# Changing a minibinder against a MoaD/ThiS family protein

The target is a MoaD/ThiS family protein from Clostridia bacterium.

Target sequence: MRIKLHLSGPIKTGPYSDQYSAGAGELEIRDRTTPREVLGILDIPPENIIALINGKPVNLDQELSNGDRVVLMLPQSGGEGKTGKL

Starting binder: QSLIELIESAISALKKVLKKGSSDKEKEKVIEKVEKRFKHHKLLISQLREAEKFADDPKSVVETMLLILKAFAKLFKSNPLFSALQ

Here is the predicted structure of the unmutated complex.
């Protein structure tokens, strides 16, 4: 199935974060995939991630459907998301 | 009043408006008050406004803002340097 994925906040972890950091993109995934599994595909830690499916906040284990609009948000603690900082 | 106390007070107000079964207009009023409270805290306000951008209805905005504020409170309490830099 295909979803519309938007990464919001300073999600700059793992080798794939640049593919979606500039805004919305599409992702081809298996049926019954969850936001937690999407984070694993993207090599993004799930801690403190807020997921929205079609404008509604959900837990990370909510199953996705074809065509879903998915937003993954990382609340920022200050310097963690800045370029050149740890 | 400290920033963490302001965050916890905002969390309480958002929880209360969900619990009352309040109208969308009442939820919108609390959302506006929370945004005004943090208008000068650039990082926090930008993430709170993303809740408004990506959530489809006032209930989902309130729920998403709660998740954001709870995450900030957790990060704030766990990072003494973050507290000192505010």
């Amino acid at each position: 199935m295909r979803i519309k994925l938007h990464l919001s906040g300073p999600i700059k972890t793992g080798p794939y974060s640049d593919q979606y950091s500039a805004g919305a993109g599409e992702l081809e995934i298996r049926d019954r995939t969850t936001p937690r599994e999407v984070l694993g595909i993207l090599d993004i830690p799930p801690e403190n991630i807020i997921a929205l499916i079609n404008g509604k906040p959900v837990n990370l284990d909510q199953e996705l459907s074809n065509g879903d609009r998915v937003v993954l948000m990382l609340p920022q603690s200050g310097g963690e998301g800045k370029t050149g900082k740890l | 009043q400290s920033l963490i106390e302001l965050i916890e007070s905002a969390i309480s107000a958002l929880k209360k408006v969900l619990k009352k079964g309040s109208s969308d207009k009442e939820k919108e009023k609390v959302i506006e008050k929370v945004e005004k409270r943090f208008k000068h805290h650039k990082l926090l306000i930008s993430q709170l406004r993303e809740a408004e951008k990506f959530a489809d209805d006032p209930k989902s905005v309130v729920e998403t803002m709660l998740l954001i504020l709870k995450a900030f409170a957790k990060l704030f309490k766990s990072n003494p340097l973050f507290s000192a830099l505010q």

All structures and binding effects here are computed predictions, not measurements.

## Variant 1

Binder Gln47, on helix 3, packs against target Pro75 and Gln76 and hydrogen-bonds to the Leu74 and Gln76 backbone. Binder Leu75, on helix 4, only grazes the target. What do Q47N and L75Q do?

Result: Predicted affinity rises, and this becomes the working design. Asn47 keeps the bond to target Gln76, while Gln75 adds one to the Pro75 backbone. Amides plausibly suit this loop's exposed backbone, though neither change is isolated.

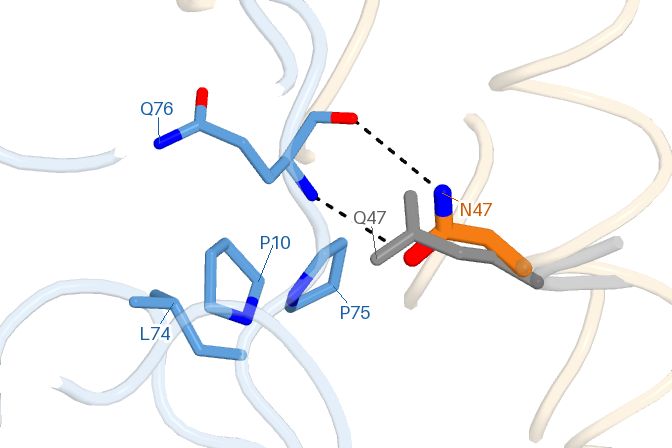
Q47N near target Leu74, Pro75 and Gln76, with the old side chain gray, the new one orange and target residues blue. Only one of the repeated predictions is pictured each time, with dashes for its possible hydrogen bonds; the discussion ignores those that don't recur across predictions.

## Variant 2

Binder Phe54 covers target His6, Val71 and Met73, while Ala71, Phe72 and Phe82 line the target's Pro75–Gly78 loop. What follows from F54G, A71G, F72N and F82Q?

Result: The variant ranks far lower. Asn72 bonds to the target's Ser77 backbone, but the other new residues hardly make contact. The binder shifts, and its Glu50 and Asp56 lose hydrogen bonds. Removing so much nonpolar surface probably undermines the fit.

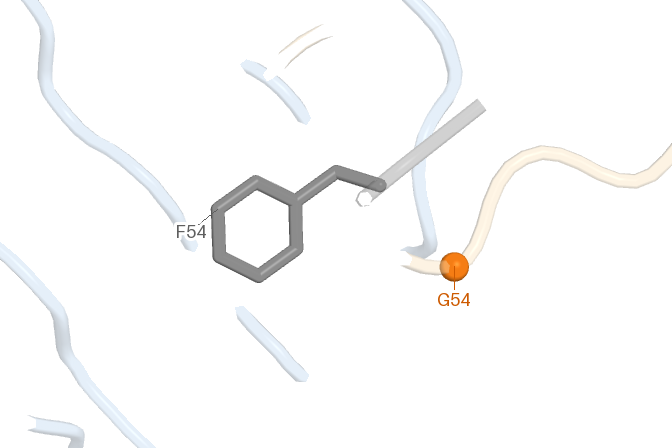
F54G, with the old binder laid onto the new pose and no target residue close enough to draw.

## Variant 3

Binder Ala71 and Phe72 both rest on target Pro75, with Phe72 also reaching Gln76 and Ser77. How do A71R and F72R fare?

Result: Predicted affinity holds about level. Arg71 packs against target Asn48 and Ile50 and bonds to the Asn48 and Ile49 backbone, while Arg72 only brushes Ser77. Gains and losses may cancel.

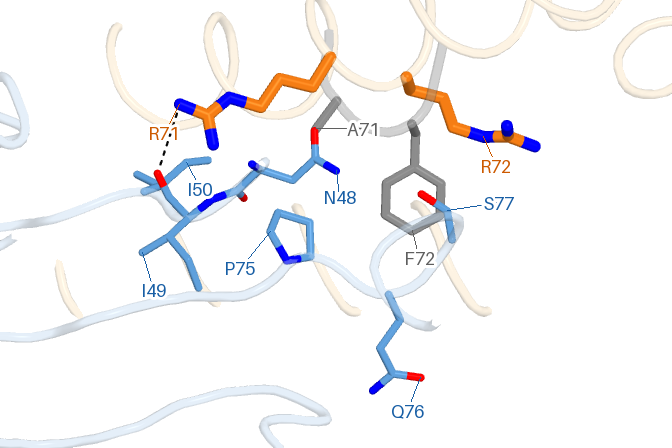
A71R and F72R near target Asn48, Ile50, Pro75 and Ser77.

## Variant 4

What happens when F72D alone replaces the binder's ring on target Pro75, Gln76 and Ser77 with an acid?

Result: The predicted effect is negligible. Asp72 touches and hydrogen-bonds to target Ser77, perhaps making up for the lost packing.

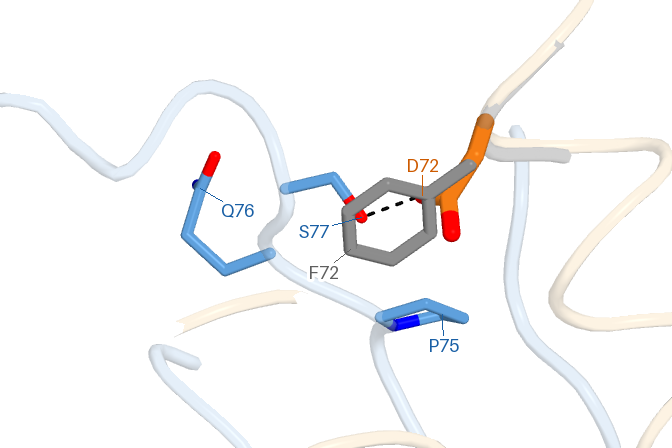
F72D beside target Pro75, Gln76 and Ser77.

## Variant 5

And F72L, which puts a smaller nonpolar side chain against the same target loop?

Result: The ranking hardly moves. Leu72 keeps only the contact with target Pro75. Apparently this position does not need a ring, though the working design retains Phe72.

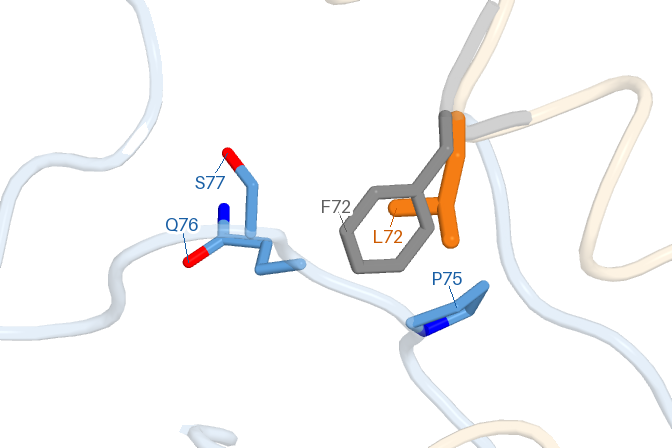
F72L beside target Pro75, Gln76 and Ser77.

## Variant 6

Binder Leu67, on helix 4, packs against Ile50 on a target strand. What does L67E do?

Result: It is predicted to weaken binding. Glu67 still touches target Ile50, so the likely cost is holding a charge against a nonpolar side chain, away from water.

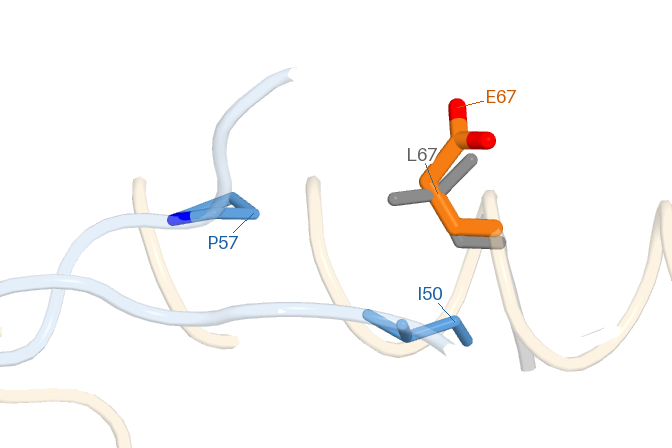
L67E near target Ile50 and Pro57.

## Variant 7

Binder Ala55, in the loop between helices 3 and 4, skims target Leu52 and Gly55. Binder Glu63 lies against target Pro57. What about A55E with E63D?

Result: By the model, this variant is much less likely to bind. No reliable placement emerges, so there are no contacts to interpret. Glu55 may crowd the loop, but Asp63 could also contribute.

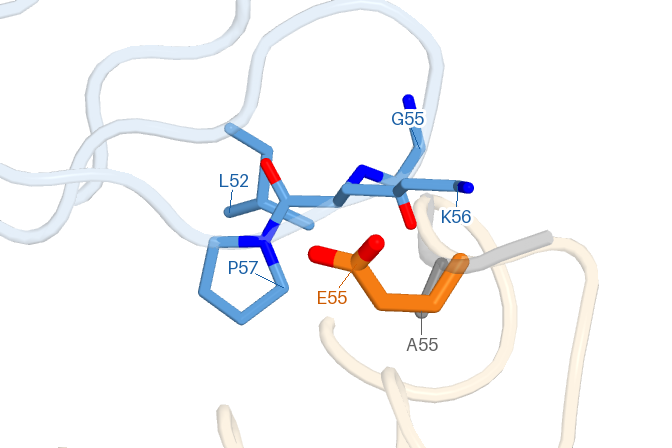
A55E, laid onto the earlier design's pose, near target Leu52, Gly55, Lys56 and Pro57.

## Variant 8

Binder Asn47 and Gln75 bond to the target's Gln76 and Pro75 backbone, respectively; Glu63 touches target Pro57, and Leu67 touches Ile50. How do N47H, E63I, L67Q and Q75E combine?

Result: Predicted affinity is roughly unchanged. His47, Ile63 and Gln67 keep their predecessors' partners, and Glu75 bonds to target Ser77 instead. Neutral glutamine may suit position 67 better than glutamate, although the other changes could mask a cost.

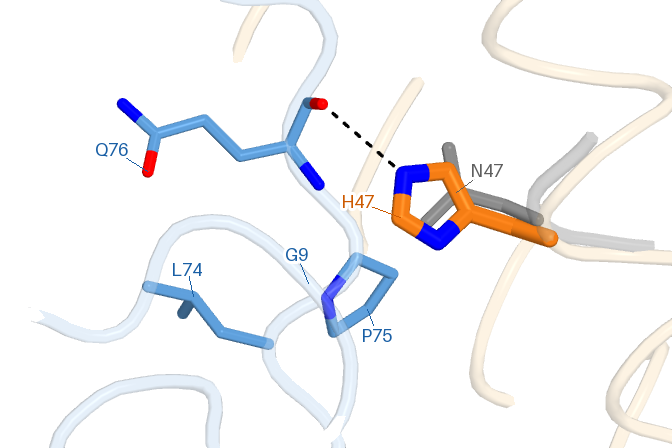
N47H near target Gly9, Leu74, Pro75 and Gln76.

## Variant 9

On binder helix 4, Thr64 meets target Leu52 and Ile68 meets Pro75. What is the effect of T64I and I68M?

Result: The predicted effect is negative. Ile64 adds target Pro57 and Met68 moves to Ile50 and Met73, but binder Ser60 loses its bond to the target's Gly55 backbone. The bulkier pair may disturb that close approach.

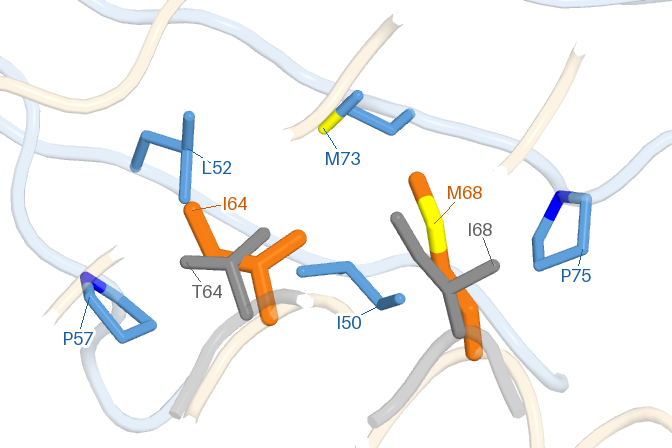
T64I and I68M among target Ile50, Leu52, Pro57, Met73 and Pro75.

## Variant 10

Binder Ala71 touches target Pro75 with its methyl group. What does A71I do?

Result: It is predicted to strengthen binding and joins the working design. Ile71 keeps target Pro75 and reaches Asn48 and Ile50, probably filling space that alanine leaves open. Arginine also reaches those residues in variant 3, but brings a charge and gives up Pro75.

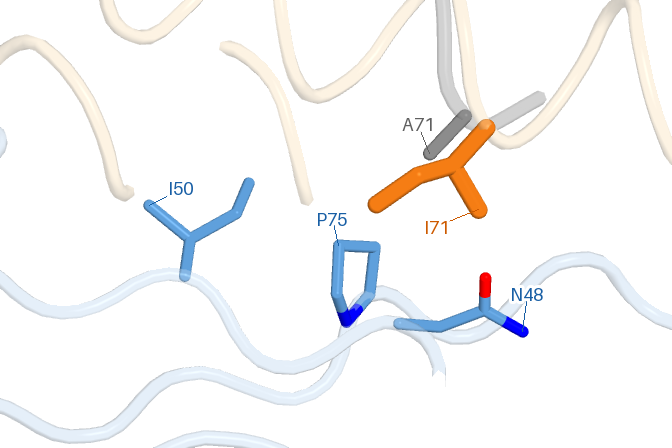
A71I beside target Asn48, Ile50 and Pro75.

## Variant 11

Binder Asn47 bonds to the target's Gln76 backbone, Glu63 touches Pro57, and Ile68 covers Ile50, Met73 and Pro75. Binder Leu81 has no lasting contact. What comes of N47Q, E63Q, I68K and L81F?

Result: The variant ranks about level. Gln47 touches target Gln76 without the bond, Gln63 keeps Pro57, and Phe81 stays unengaged. Lys68 still packs on Ile50 and Met73, its long hydrocarbon stem perhaps standing in for isoleucine.

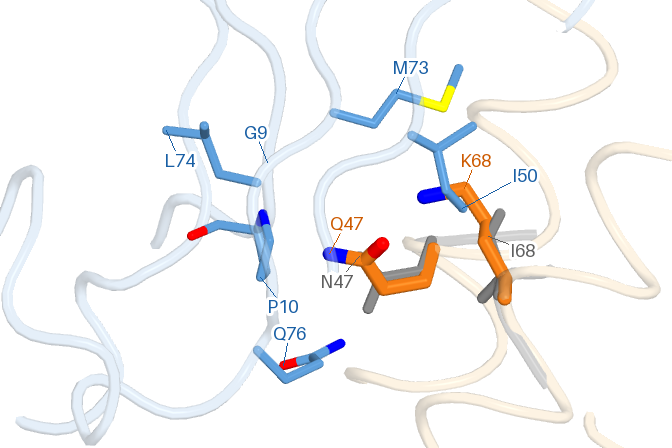
I68K and N47Q near target Ile50, Met73 and Gln76, with the old binder laid onto the new pose.

## Variant 12

Binder His41 and Leu81 make no lasting target contact. Glu63 lies against target Pro57, and Phe72 against Gln76 and Ser77. How does the set H41Y, E63I, F72L and L81Q fare?

Result: The model finds it more likely to bind, and all four changes enter the working design. Ile63 offers target Pro57 a nonpolar partner, Leu72 packs on Pro75 and Ser77, and Tyr41 and Gln81 stay unengaged. The contacts do not settle the cause: F72L alone, and E63I in another group, show no earlier gain.

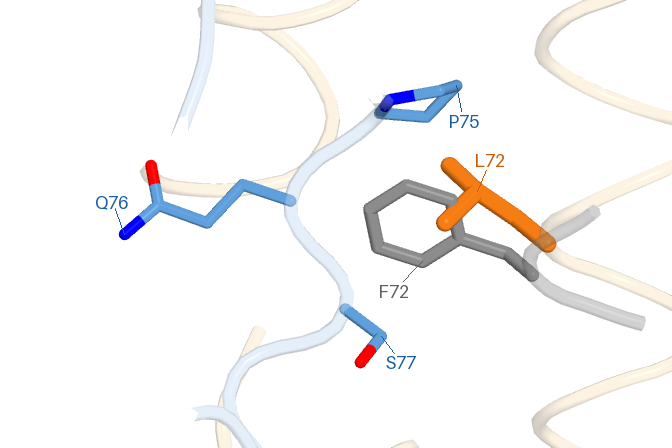
F72L beside target Pro75, Gln76 and Ser77.

## Variant 13

Binder Leu43, on helix 3, leans on target Gln76, and Leu67 on Ile50. What do L43Q and L67N do?

Result: Predicted affinity falls sharply. Gln43 scarcely meets target Gln76, and Asn67 leaves Ile50 for Pro57. The binder shifts and loses its Ser60 bond to target Gly55, suggesting that one or both leucines help seat it.

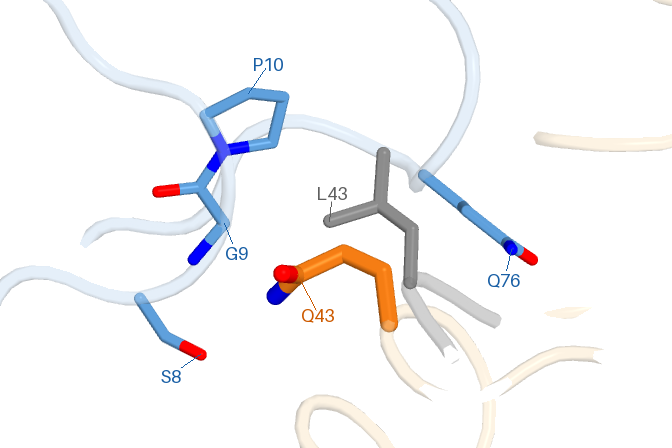
L43Q near target Ser8, Gly9, Pro10 and Gln76, with the old binder laid onto the new pose.

## Variant 14

Binder Phe54, on helix 3, now covers target His6, Ser8 and Val71. What about F54L?

Result: Predicted binding stays much the same. Leu54 packs on target Val71 and Met73, so a sizeable nonpolar side chain seems sufficient on these strands.

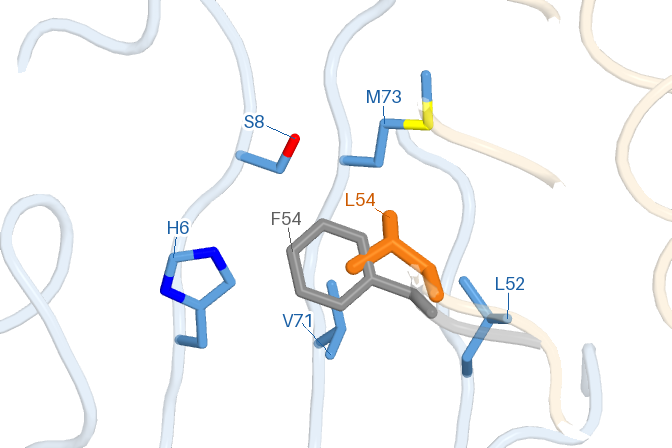
F54L near target His6, Ser8, Val71 and Met73.

## Variant 15

Binder Ala55 lightly touches target Leu52 and Gly55. What does A55Y do?

Result: The predicted effect is strongly negative. Tyr55 packs against both, but neighbouring binder Asp56 loses its backbone bond to target Gly55 and its salt bridge to Arg69. Bulk here probably displaces the loop, which would also fit variant 7.

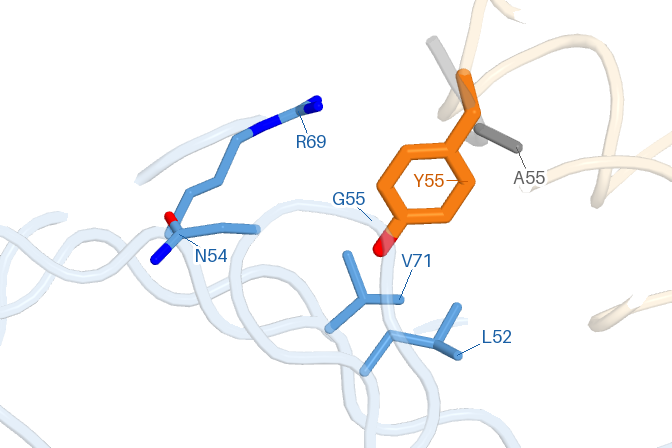
A55Y near target Leu52, Gly55 and Arg69, with the old binder laid onto the new pose.

## Variant 16

Binder Phe82, on helix 5, touches Gly79 and Leu86 in the target's tail. How does F82A fare?

Result: Its rank barely changes. Ala82 only grazes target Ser77 and Gly79, suggesting that the ring's packing on this glycine-rich, probably flexible tail adds little.

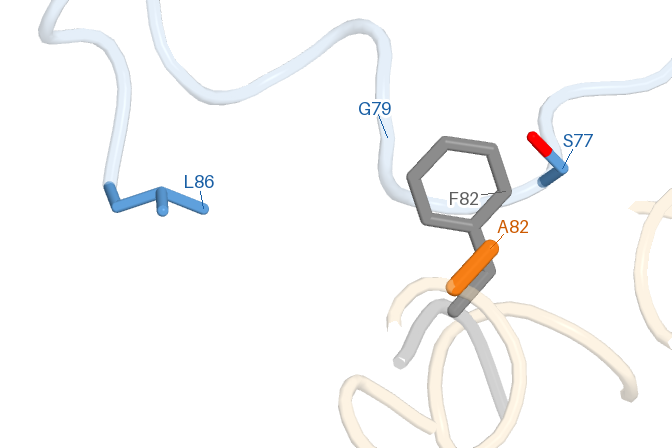
F82A near target Ser77, Gly79 and Leu86.

## Variant 17

Binder Ile63 rests on target Pro57. What does I63L do?

Result: The model predicts little difference. Leu63 keeps the contact, so the proline appears indifferent to where the side chain branches.

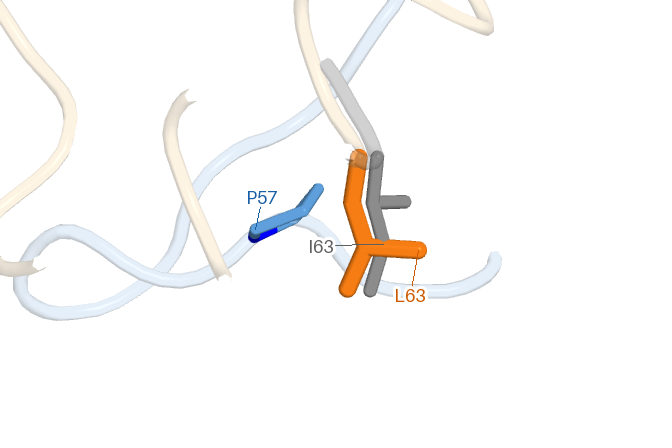
I63L beside target Pro57.

## Variant 18

Binder Glu50 hydrogen-bonds to target Ser8 and touches Met73, while Ile68 covers Ile50, Met73 and Pro75. What follows from E50L and I68E?

Result: The pair is predicted to weaken binding greatly, and the binder docks differently. Leu50 touches target Ser8 and Val71 but cannot supply the bond, and Glu68 finds no stable contact. Either the lost bond or an acid facing the nonpolar patch could be responsible.

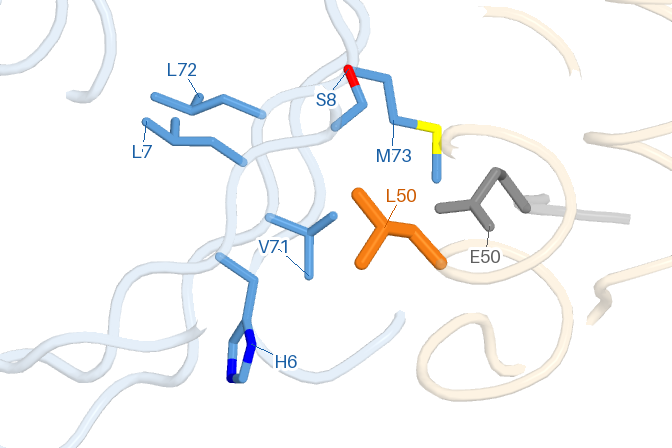
E50L near target His6, Ser8, Val71 and Met73.

## Variant 19

Binder Asn47 packs against target Pro75 and Gln76 and bonds to the Gln76 backbone. What is the effect of N47F?

Result: Predicted affinity falls. Phe47 contacts target Gly9, Met73, Leu74 and Pro75, but the bond disappears, and binder Leu43, Glu50 and Phe54 each lose some packing. Despite gains at binder Leu72 and Gln75, a bulky nonpolar ring seems to suit this site less than asparagine.

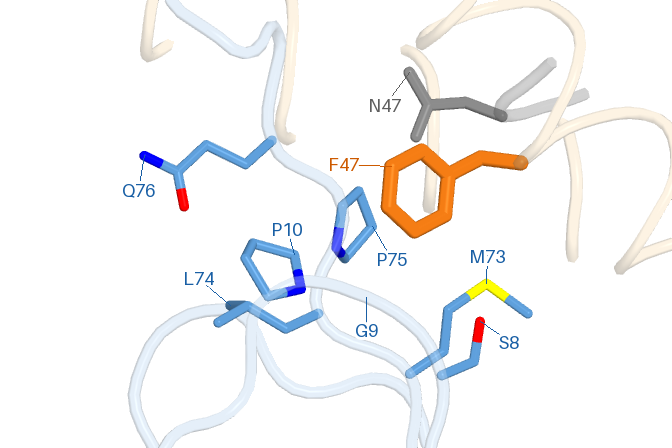
N47F near target Gly9, Met73, Leu74, Pro75 and Gln76.

## The final design and what the target favors

Variant 12 is the best overall, with a confidently predicted interface and a rank far above the start. It carries H41Y, Q47N, E63I, A71I, F72L, L75Q and L81Q.

Final binder: QSLIELIESAISALKKVLKKGSSDKEKEKVIEKVEKRFKHYKLLISNLREAEKFADDPKSVVITMLLILKILAKQFKSNPQFSALQ

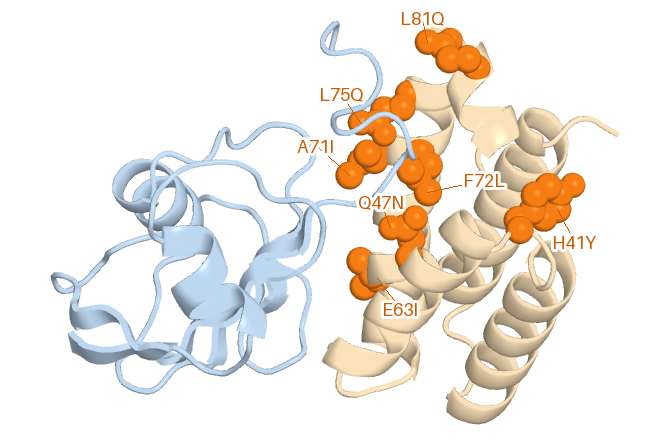
The final complex, with the target pale blue, the binder pale orange and side chains that differ from the start as orange spheres.

The predictions favor nonpolar cover over target Ile50, Met73 and Pro75, supplied by binder Leu67, Ile68 and Ile71. Isoleucine at 71 is the one gain traced to a single change. Phenylalanine or leucine at binder position 54 suits target Val71, and Leu43 is worth keeping against target Gln76, though it is never changed alone.

Around this packing, the predictions favor hydrogen-bonding partners: binder Asn47 for the target's Gln76 backbone, Glu50 for Ser8, and Asp56 and Ser60 for Gly55, with Asp56 also pairing with Arg69. Binder positions 72 and 82 are more forgiving, and 63 accepts isoleucine or leucine alike.

By these predictions, a binder should avoid bulk at position 55, phenylalanine at 47, an acid at 67 and probably 68, and the loss of several nonpolar contacts at once. Extra packing tends not to pay when it costs an existing hydrogen bond.